The target is 5-formyltetrahydrofolate cyclo-ligase from Prevotellaceae.

Target sequence: MESKRTVSHNDKSAMRQQMRTAKQQYAEQLPSMSATIVQQLKQRLGGCHTVMAYWPLPDEVDIRPLLDELVKEGNAIILPKVLDDNTMELRRYTSRADLAEGAFHILEPVGEAFTDYHQIDVVLIPGMAFDASGHRLGRGRGYYDRFLVALPHLCKIGVCFPFQRVAEVPAEEHDIIMNEVIS

Starting minibinder sequence: NELLDEIRKMLEDKDYDKLKSHKEKYGGSELYDVATQPDNSLEDKKEAKRLVEEMYKFIKEVEQ

A model of the two together, with the target as the first chain:
């Protein structure tokens, strides 16, 4: 029992490091990969009105052009704001005025609070790795798992670069499962 | 922590090229990961915060 828990923790840390190294290896190709992935997302999100998304870190799939286009088309774009070690809340994104630079020079959403969670048609979720069963390896803080456990009906789309698809993510029994992965 | 050691050395050496390359590739996100990982020591979390501010300050001063 102890060995399984210890091995699972080490496996996750090793896989996160492997993916950080891969992002460095492919750094010059990330923009073109992002553009291809954005076109796939654009097709998939036809008919969706309210999209919970993410504001990308420099080494995540750059969906910013998609989000701006969806806003221009009249869709509601909702971004998570981390409040503390355990919680996040949702904020509307309508323009760059709804973003502010936080600690570590990372942009955070500061727009109008959004609490009508039942209106969300789909959630775009970043991660370090995804497998064919829909398991996701996050950065290790569990915000999406804790937030989405109460909203199991939401369609969850993992968004990653092709090299982040792996044969098997080391997963725990109650981790959230992606409905789809687009890469 | 290996990332903290690397950034600290770049700042100590005033290595603008390496610090600028890091900032362009990652911004503050890798140091943010150190600061927010639950398993990292409090000392490492504080150092990550200090280093990100020093890196951005140094780059701004060189570029002015």
């Amino acid at each position: 029992m102890e060995s399984k828990r210890t091995v699972s923790h080490n496996d996750k840390s090793a896989m996160r490091q492997q993916m950080r190294t891969a992002k460095q290896q492919y750094a010059e190709q990330l923009p073109s990969m992002s553009a291809t992935i954005v076109q796939q997302l654009k097709q998939r999100l036809g008919g969706c009105h309210t999209v919970m998304a993410y504001w990308p870190l420099p080494d995540e799939v750059d969906i910013r052009p998609l989000l701006d286009e969806l806003v221009k088309e009249g869709n509601a774009i909702i971004l998570p704001k981390v409040l503390d070690d355990n919680t996040m809340e949702l904020r509307r994104y309508t323009s760059r005025a709804d973003l502010a630079e936080g600690a570590f020079h990372i942009l955070e959403p500061v727009g109008e609070a959004f609490t009508d969670y039942h209106q969300i048609d789909v959630v775009l979720i970043p991660g370090m790795a995804f497998d064919a069963s829909g398991h996701r390896l996050g950065r290790g803080r569990g915000y999406y798992d804790r937030f989405l456990v109460a909203l199991p009906h939401l369609c969850k789309i993992g968004v990653c670069f092709p090299f982040q698809r792996v044969a098997e993510v080391p997963a725990e029994e109650h981790d959230i499962i992606m409905n789809e992965v687009i890469s | 922590n290996e990332l903290l050691d690397e950034i600290r050395k770049m700042l100590e050496d005033k290595d603008y090229d390496k610090l600028k390359s890091h900032k362009e590739k990652y911004g503050g996100s890798e140091l943010y990961d150190v600061a927010t990982q639950p398993d990292n020591s409090l000392e490492d979390k504080k150092e990550a915060k200090r280093l990100v501010e020093e890196m951005y300050k140094f780059i701004k001063e060189v570029e002015q």

All structures and binding outcomes described here are computed predictions, and none has been measured experimentally.

Trial 1 makes A48L/E53Q in helix 4 of the starting binder, which is the initial template. A48 grazes target F104, and E53 hydrogen-bonds to target H105. The pair is predicted to be strongly deleterious. The binder can no longer be placed reliably, so there are no new contacts to interpret. Leucine may crowd the phenyl ring, or the neutral amide may be a poorer partner for histidine than the carboxylate.

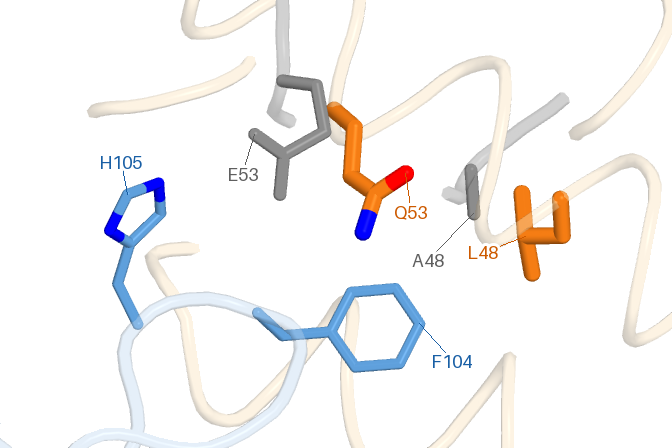
Binder substitutions A48L/E53Q near target F104 and H105, with old side chains in gray, new ones in orange and target residues in blue. Each close-up shows one of several predicted models, with close polar atoms joined by dashes; the discussion ignores those that don't recur across predictions.

Trial 2, K49P/Y56H, changes helix 4 residues that rest against target F104 and H105, respectively. The calculation strongly disfavors it. Both new residues keep those partners, and binder K25 gains a contact with target A27, so the contacts do not explain the result. Proline, which lacks a backbone amide hydrogen, plausibly weakens the helix.

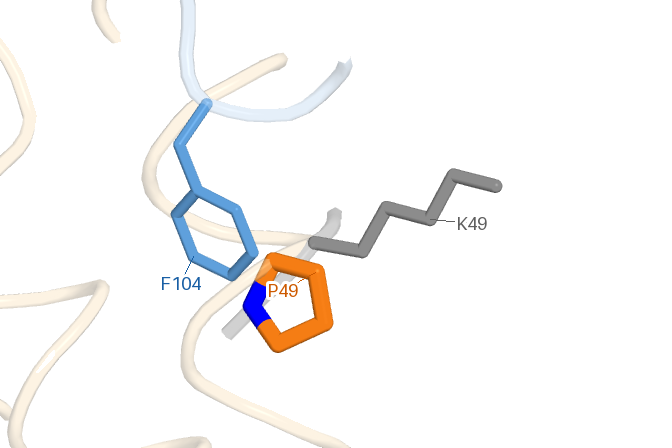
Binder substitution K49P beside target F104.

Trial 3 introduces S29D/V52A. In the template, S29 of helix 3 lies against target L57, and V52 of helix 4 against target F104. The substitutions are predicted to destabilize the complex greatly, and no dependable binding arrangement emerges. Placing a charge beside leucine and removing nonpolar surface beside phenylalanine could each be costly.

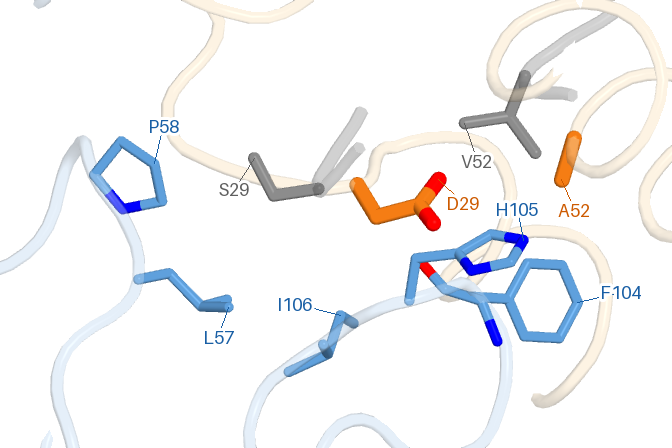
Binder substitutions S29D/V52A with target L57, P58, F104, H105 and I106.

Trial 4, S29A/Y56E, replaces the serine next to target L57 and the tyrosine lying on target H105. It is predicted to be highly deleterious, and the binder's position becomes uncertain. Losing the aromatic ring against histidine is a possible cause, although the missing serine hydroxyl may also matter.

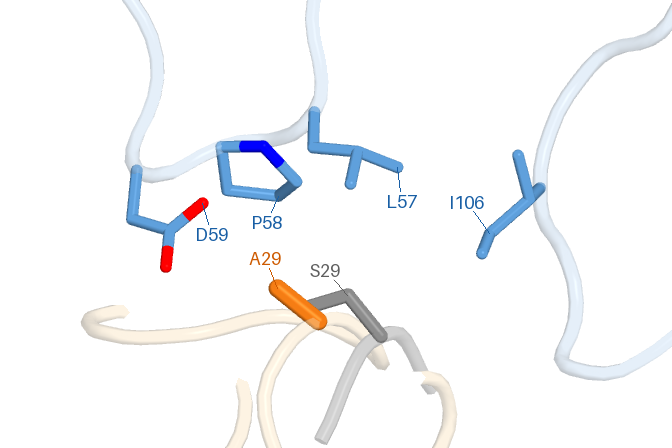
Binder substitution S29A near target L57, P58, D59 and I106.

Trial 5 makes Y32E/D33N in helix 3. Y32 contacts target F104, I106 and R141, while D33 forms salt bridges with target R20 and R139. This variant is heavily disfavored by the calculation, which finds no reliable way to seat it. Glutamate is probably a poor match for the hydrophobic patch, and asparagine cannot balance the charge of the arginines.

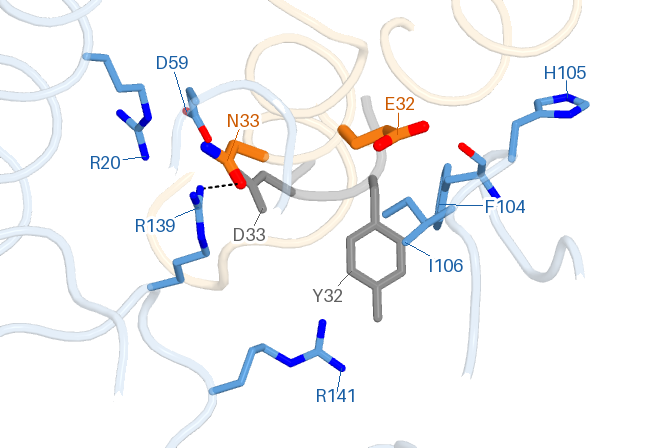
Binder substitutions Y32E/D33N among target R20, F104, I106, R139 and R141.

Trial 6, A48L/V52I, enlarges two side chains near target F104, which A48 brushes and V52 presses against. The predicted effect is strongly deleterious, with no well-defined complex. Both substitutions preserve nonpolar character, suggesting that space is limited here. A48L is shared with trial 1, but neither trial separates it from its partner.

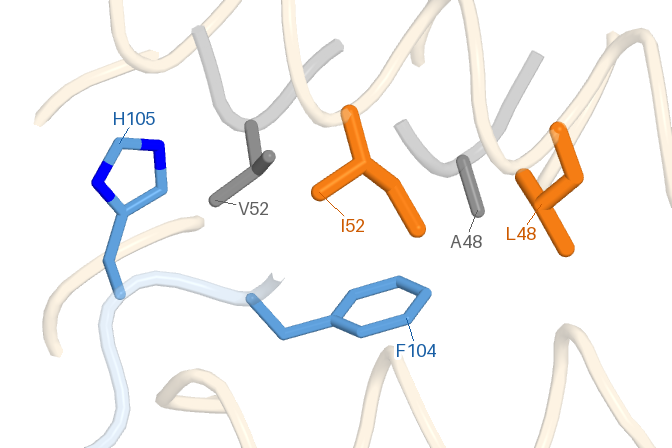
Binder substitutions A48L/V52I beside target F104 and H105.

Trial 7 introduces S29L/Y32I, where the serine meets target L57 and the tyrosine spans target F104, I106 and R141. The pair is predicted to destabilize the complex severely. Without a trustworthy placement, the cause is conjectural: leucine may be too bulky at position 29, or the β-branched isoleucine may lack the reach of an aromatic ring.

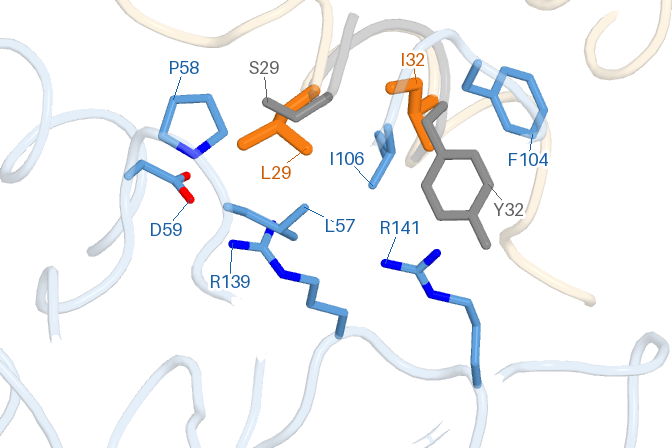
Binder substitutions S29L/Y32I with target L57, F104, I106 and R141.

Trial 8 makes Q37D/K49A. The binder's loop residue Q37 hydrogen-bonds to the backbone of target R139, and K49 lies against target F104. The combination is predicted to be beneficial and becomes the template. D37 only skims target R20 and R139, A49 retains the F104 contact, and binder D39 gains a hydrogen bond to target S13. Binder Y26 loses its hydrogen bond to target Q24, and binder Y32 its contact with target R141. An extra negative charge may suit this arginine-rich surface, as may the removal of a positive one, but the two effects cannot be separated.

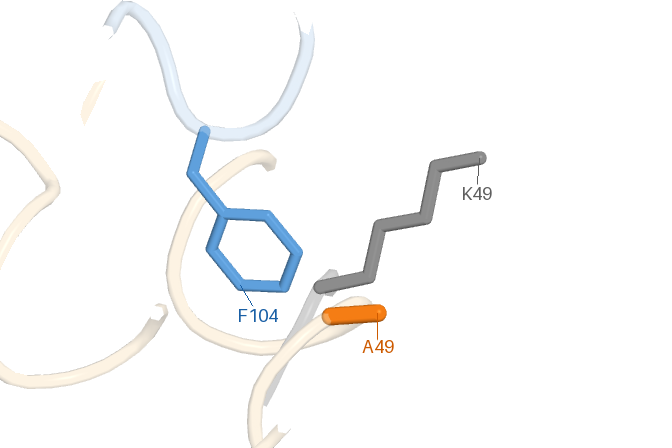
Binder substitution K49A beside target F104.

Trial 9 applies A35F/Y56S to the new template, where A35 of helix 3 touches target F104 and Y56 touches target H105. The calculation strongly disfavors the change. Both contacts persist and so offer no clear explanation. Phenylalanine may overfill a space suited to a methyl group, while serine presents much less surface to histidine than tyrosine does.

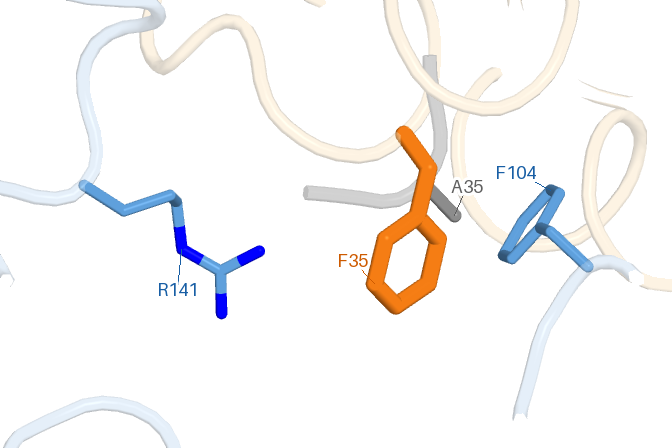
Binder substitution A35F near target F104 and R141.

Trial 10, P38D/E53Y, replaces a loop proline resting on target G140 and the glutamate hydrogen-bonded to target H105. It is predicted to be markedly deleterious. D38 sits close to the like-charged target D85, and Y53 finds no consistent partner. Binder Y26 regains its hydrogen bond to target Q24, but binder D39 loses its bond to target S13. Charge repulsion and the loss of the histidine interaction are both likely contributors.

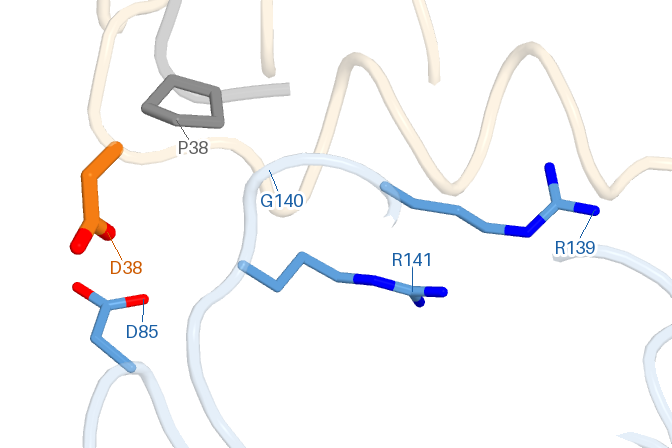
Binder substitution P38D with target D85, R139, G140 and R141.

Trial 11 introduces K25L/A49Q. K25, in helix 2, makes only a glancing contact with target P58, and A49 abuts target F104. The pair is predicted to stabilize the complex and is carried forward. The binder shifts, with L25 lying against target K23 and Q24 and forming a backbone-to-backbone hydrogen bond with target D59, while Q49 stays on F104. Binder Y26 now contacts D59 and hydrogen-bonds to the backbone of target R20, and binder E30 forms a salt bridge with that arginine. The bond from binder D39 to target S13 is lost. Leucine may let helix 2 settle against a basic region that lysine suits less well, though its effect is not isolated.

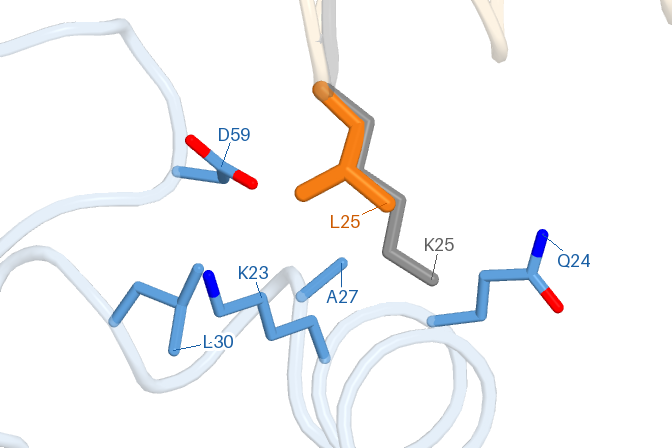
Binder substitution K25L near target K23, Q24 and D59, with the old binder superimposed on the new pose.

Trial 12 makes S29K/Y32F, at the serine adjoining target L57 and the tyrosine covering target F104 and I106. The result is predicted to be strongly deleterious. K29 extends its contacts to target I106 and R139, and F32 adds target V82. Binder D33 comes against target R141 but loses its salt bridge to R139, and hydrogen bonds from binder Y26 and T36 to target R20 and R141, respectively, disappear. A lysine beside R139 may upset the polar network at a cost that extra packing cannot repay.

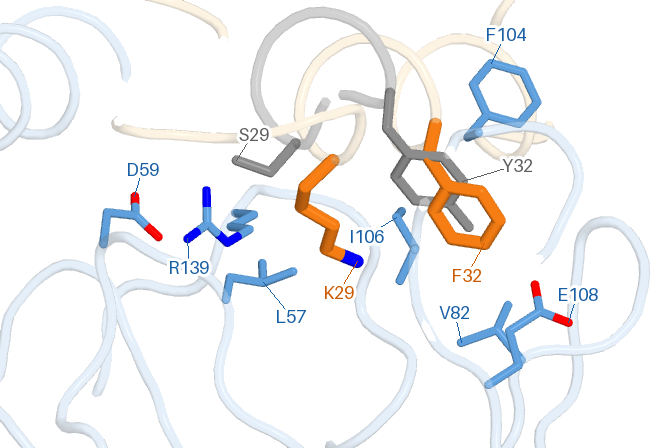
Binder substitutions S29K/Y32F among target L57, V82, F104, I106 and R139.

Trial 13, H22Y/Q49A, changes a helix 2 histidine with no persistent target contact and restores alanine at position 49, where glutamine touches target F104. It is favored by the calculation and becomes the template. Y22 just reaches target R20, and A49 keeps the F104 contact. Binder Y26 gains packing against target Q24, as does binder E53 against target H105. Binder E30 gives up a salt bridge to target R139 but also escapes the nearby negative charge of target D59. The benefit may come from these indirect adjustments and cannot be assigned to either substitution alone.

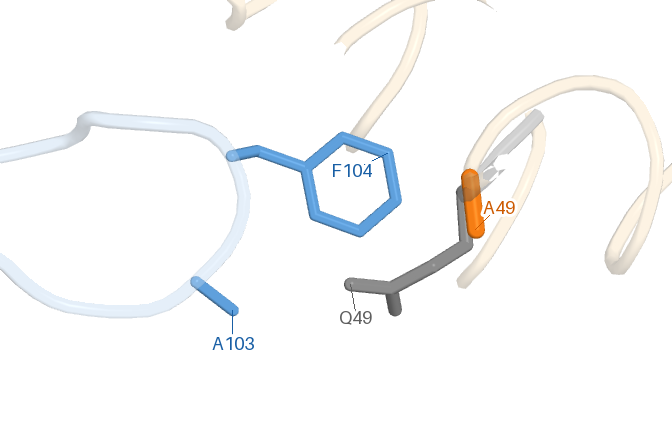
Binder substitution Q49A beside target A103 and F104.

Trial 14 introduces E30V/D37Y. In the current template, E30 and D37 lie against target R20 and R141, respectively, each forming a salt bridge. The substitutions are predicted to destabilize the complex substantially. V30 still touches R20, whereas Y37 merely brushes target R16 and R139. Binder T36 gains packing on R141, but binder E6 loses its salt bridge to R20 and binder S29 its hydrogen bond to R139. Removing two carboxylates from a cluster of arginines is the likely cause.

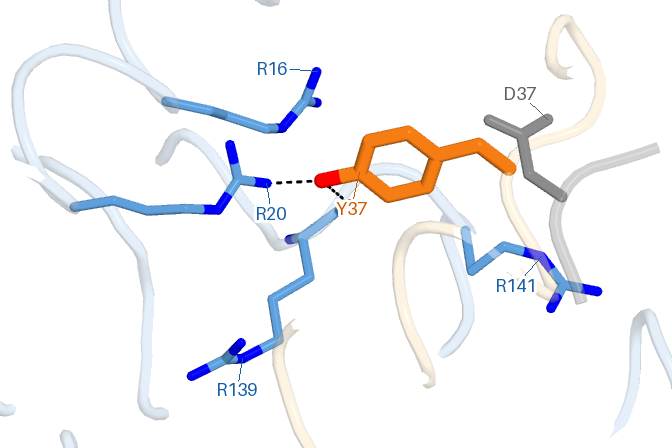
Binder substitution D37Y with target R16, R20, R139 and R141.

Trial 15 makes S29Q/D33Y. S29 touches target L57 and hydrogen-bonds to target R139, with which D33 forms a salt bridge. The calculation heavily disfavors this pair. The binder moves, leaving Q29 on L57 and Y33 against target R139 and R141. Binder Y26, E30 and E53 lose their packing against target Q24, R20 and H105, respectively. Besides sacrificing a charge pair, the larger side chains may push the binder out of register.

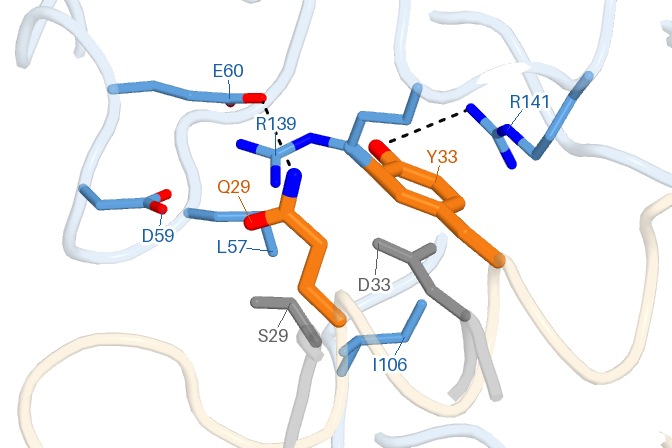
Binder substitutions S29Q/D33Y near target L57, D59, I106, R139 and R141.

Trial 16, Y22W/V52A, alters the tyrosine at the edge of target R20 and the valine against target F104. It is predicted to be highly deleterious. W22 makes no lasting target contact, although A52 still meets F104. Binder E6 loses its salt bridge to R20, and binder E53 its packing against target H105. Each substitution may disturb a neighboring interaction. Together with trials 3 and 6, this suggests that valine fits position 52 well, though it is never changed alone.

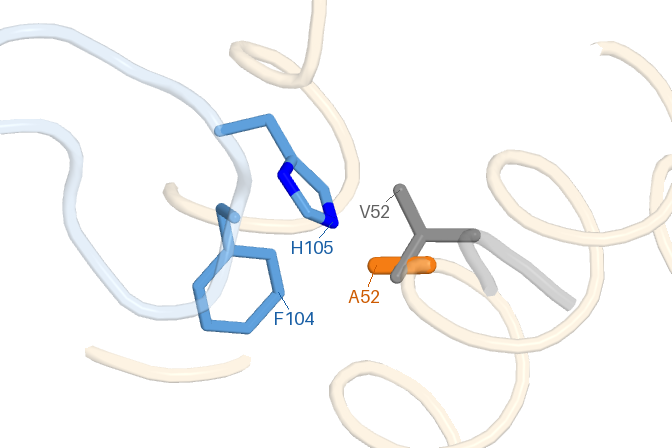
Binder substitution V52A beside target F104 and H105.

Trial 17 introduces E6K/Y56D. E6, in helix 1, forms a salt bridge with target R20, and Y56 rests on target H105. The pair is strongly disfavored by the calculation. K6 only grazes target Q24, while D56 keeps the H105 contact and adds a hydrogen bond to it. Binder L25 loses its packing on Q24 and its backbone bond to target D59, and binder Y26 loses its bond to the R20 backbone. Reversing the charge near R20 may loosen helix 2 from the target, outweighing the new hydrogen bond.

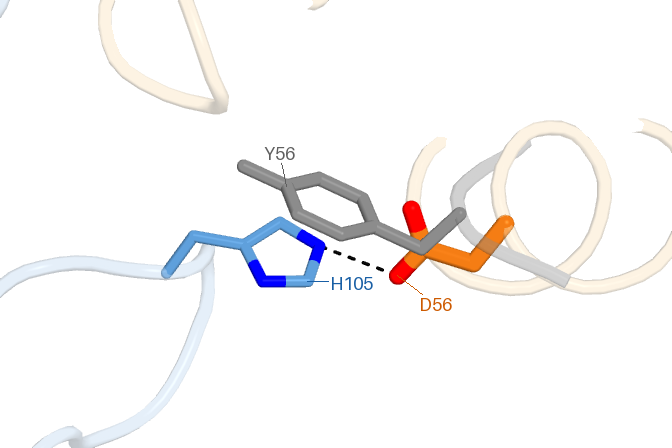
Binder substitution Y56D beside target H105.

The best design is the template from trial 13. It carries H22Y/K25L/Q37D/K49A and is strongly favored by the calculation over the starting binder, with a confidently predicted interface.

Final sequence: NELLDEIRKMLEDKDYDKLKSYKELYGGSELYDVATDPDNSLEDKKEAARLVEEMYKFIKEVEQ

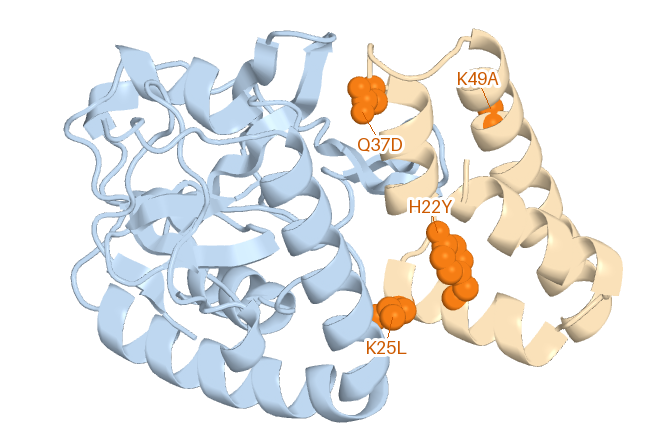
The final complex, with the target in pale blue, the binder in pale orange and the side chains that differ from the start as orange spheres.

The predictions favor a binder that surrounds target F104 with closely fitted, largely nonpolar side chains: L31, an aromatic Y32 that also reaches target I106, small A35 and A49, and V52. Next to them, binder E53 supplies a hydrogen bond and Y56 an aromatic surface for target H105.

The target's arginines are best met by acids, with binder E6 and E30 facing R20, D33 facing R139, and D37 facing R141. The small hydroxyl-bearing binder residues S29 and T36 add hydrogen bonds to this network. In helix 2, a nonpolar L25 and an aromatic Y26 lie against target Q24 and D59 and hydrogen-bond to the target backbone.

The predictions disfavor variants that remove these acids, put lysine near the arginines or an acid beside target D85, place proline in helix 4, enlarge binder positions 29, 35 or 48, or replace binder Y32, V52, E53 or Y56. Because every trial pairs two substitutions, each preference at a single position remains an inference.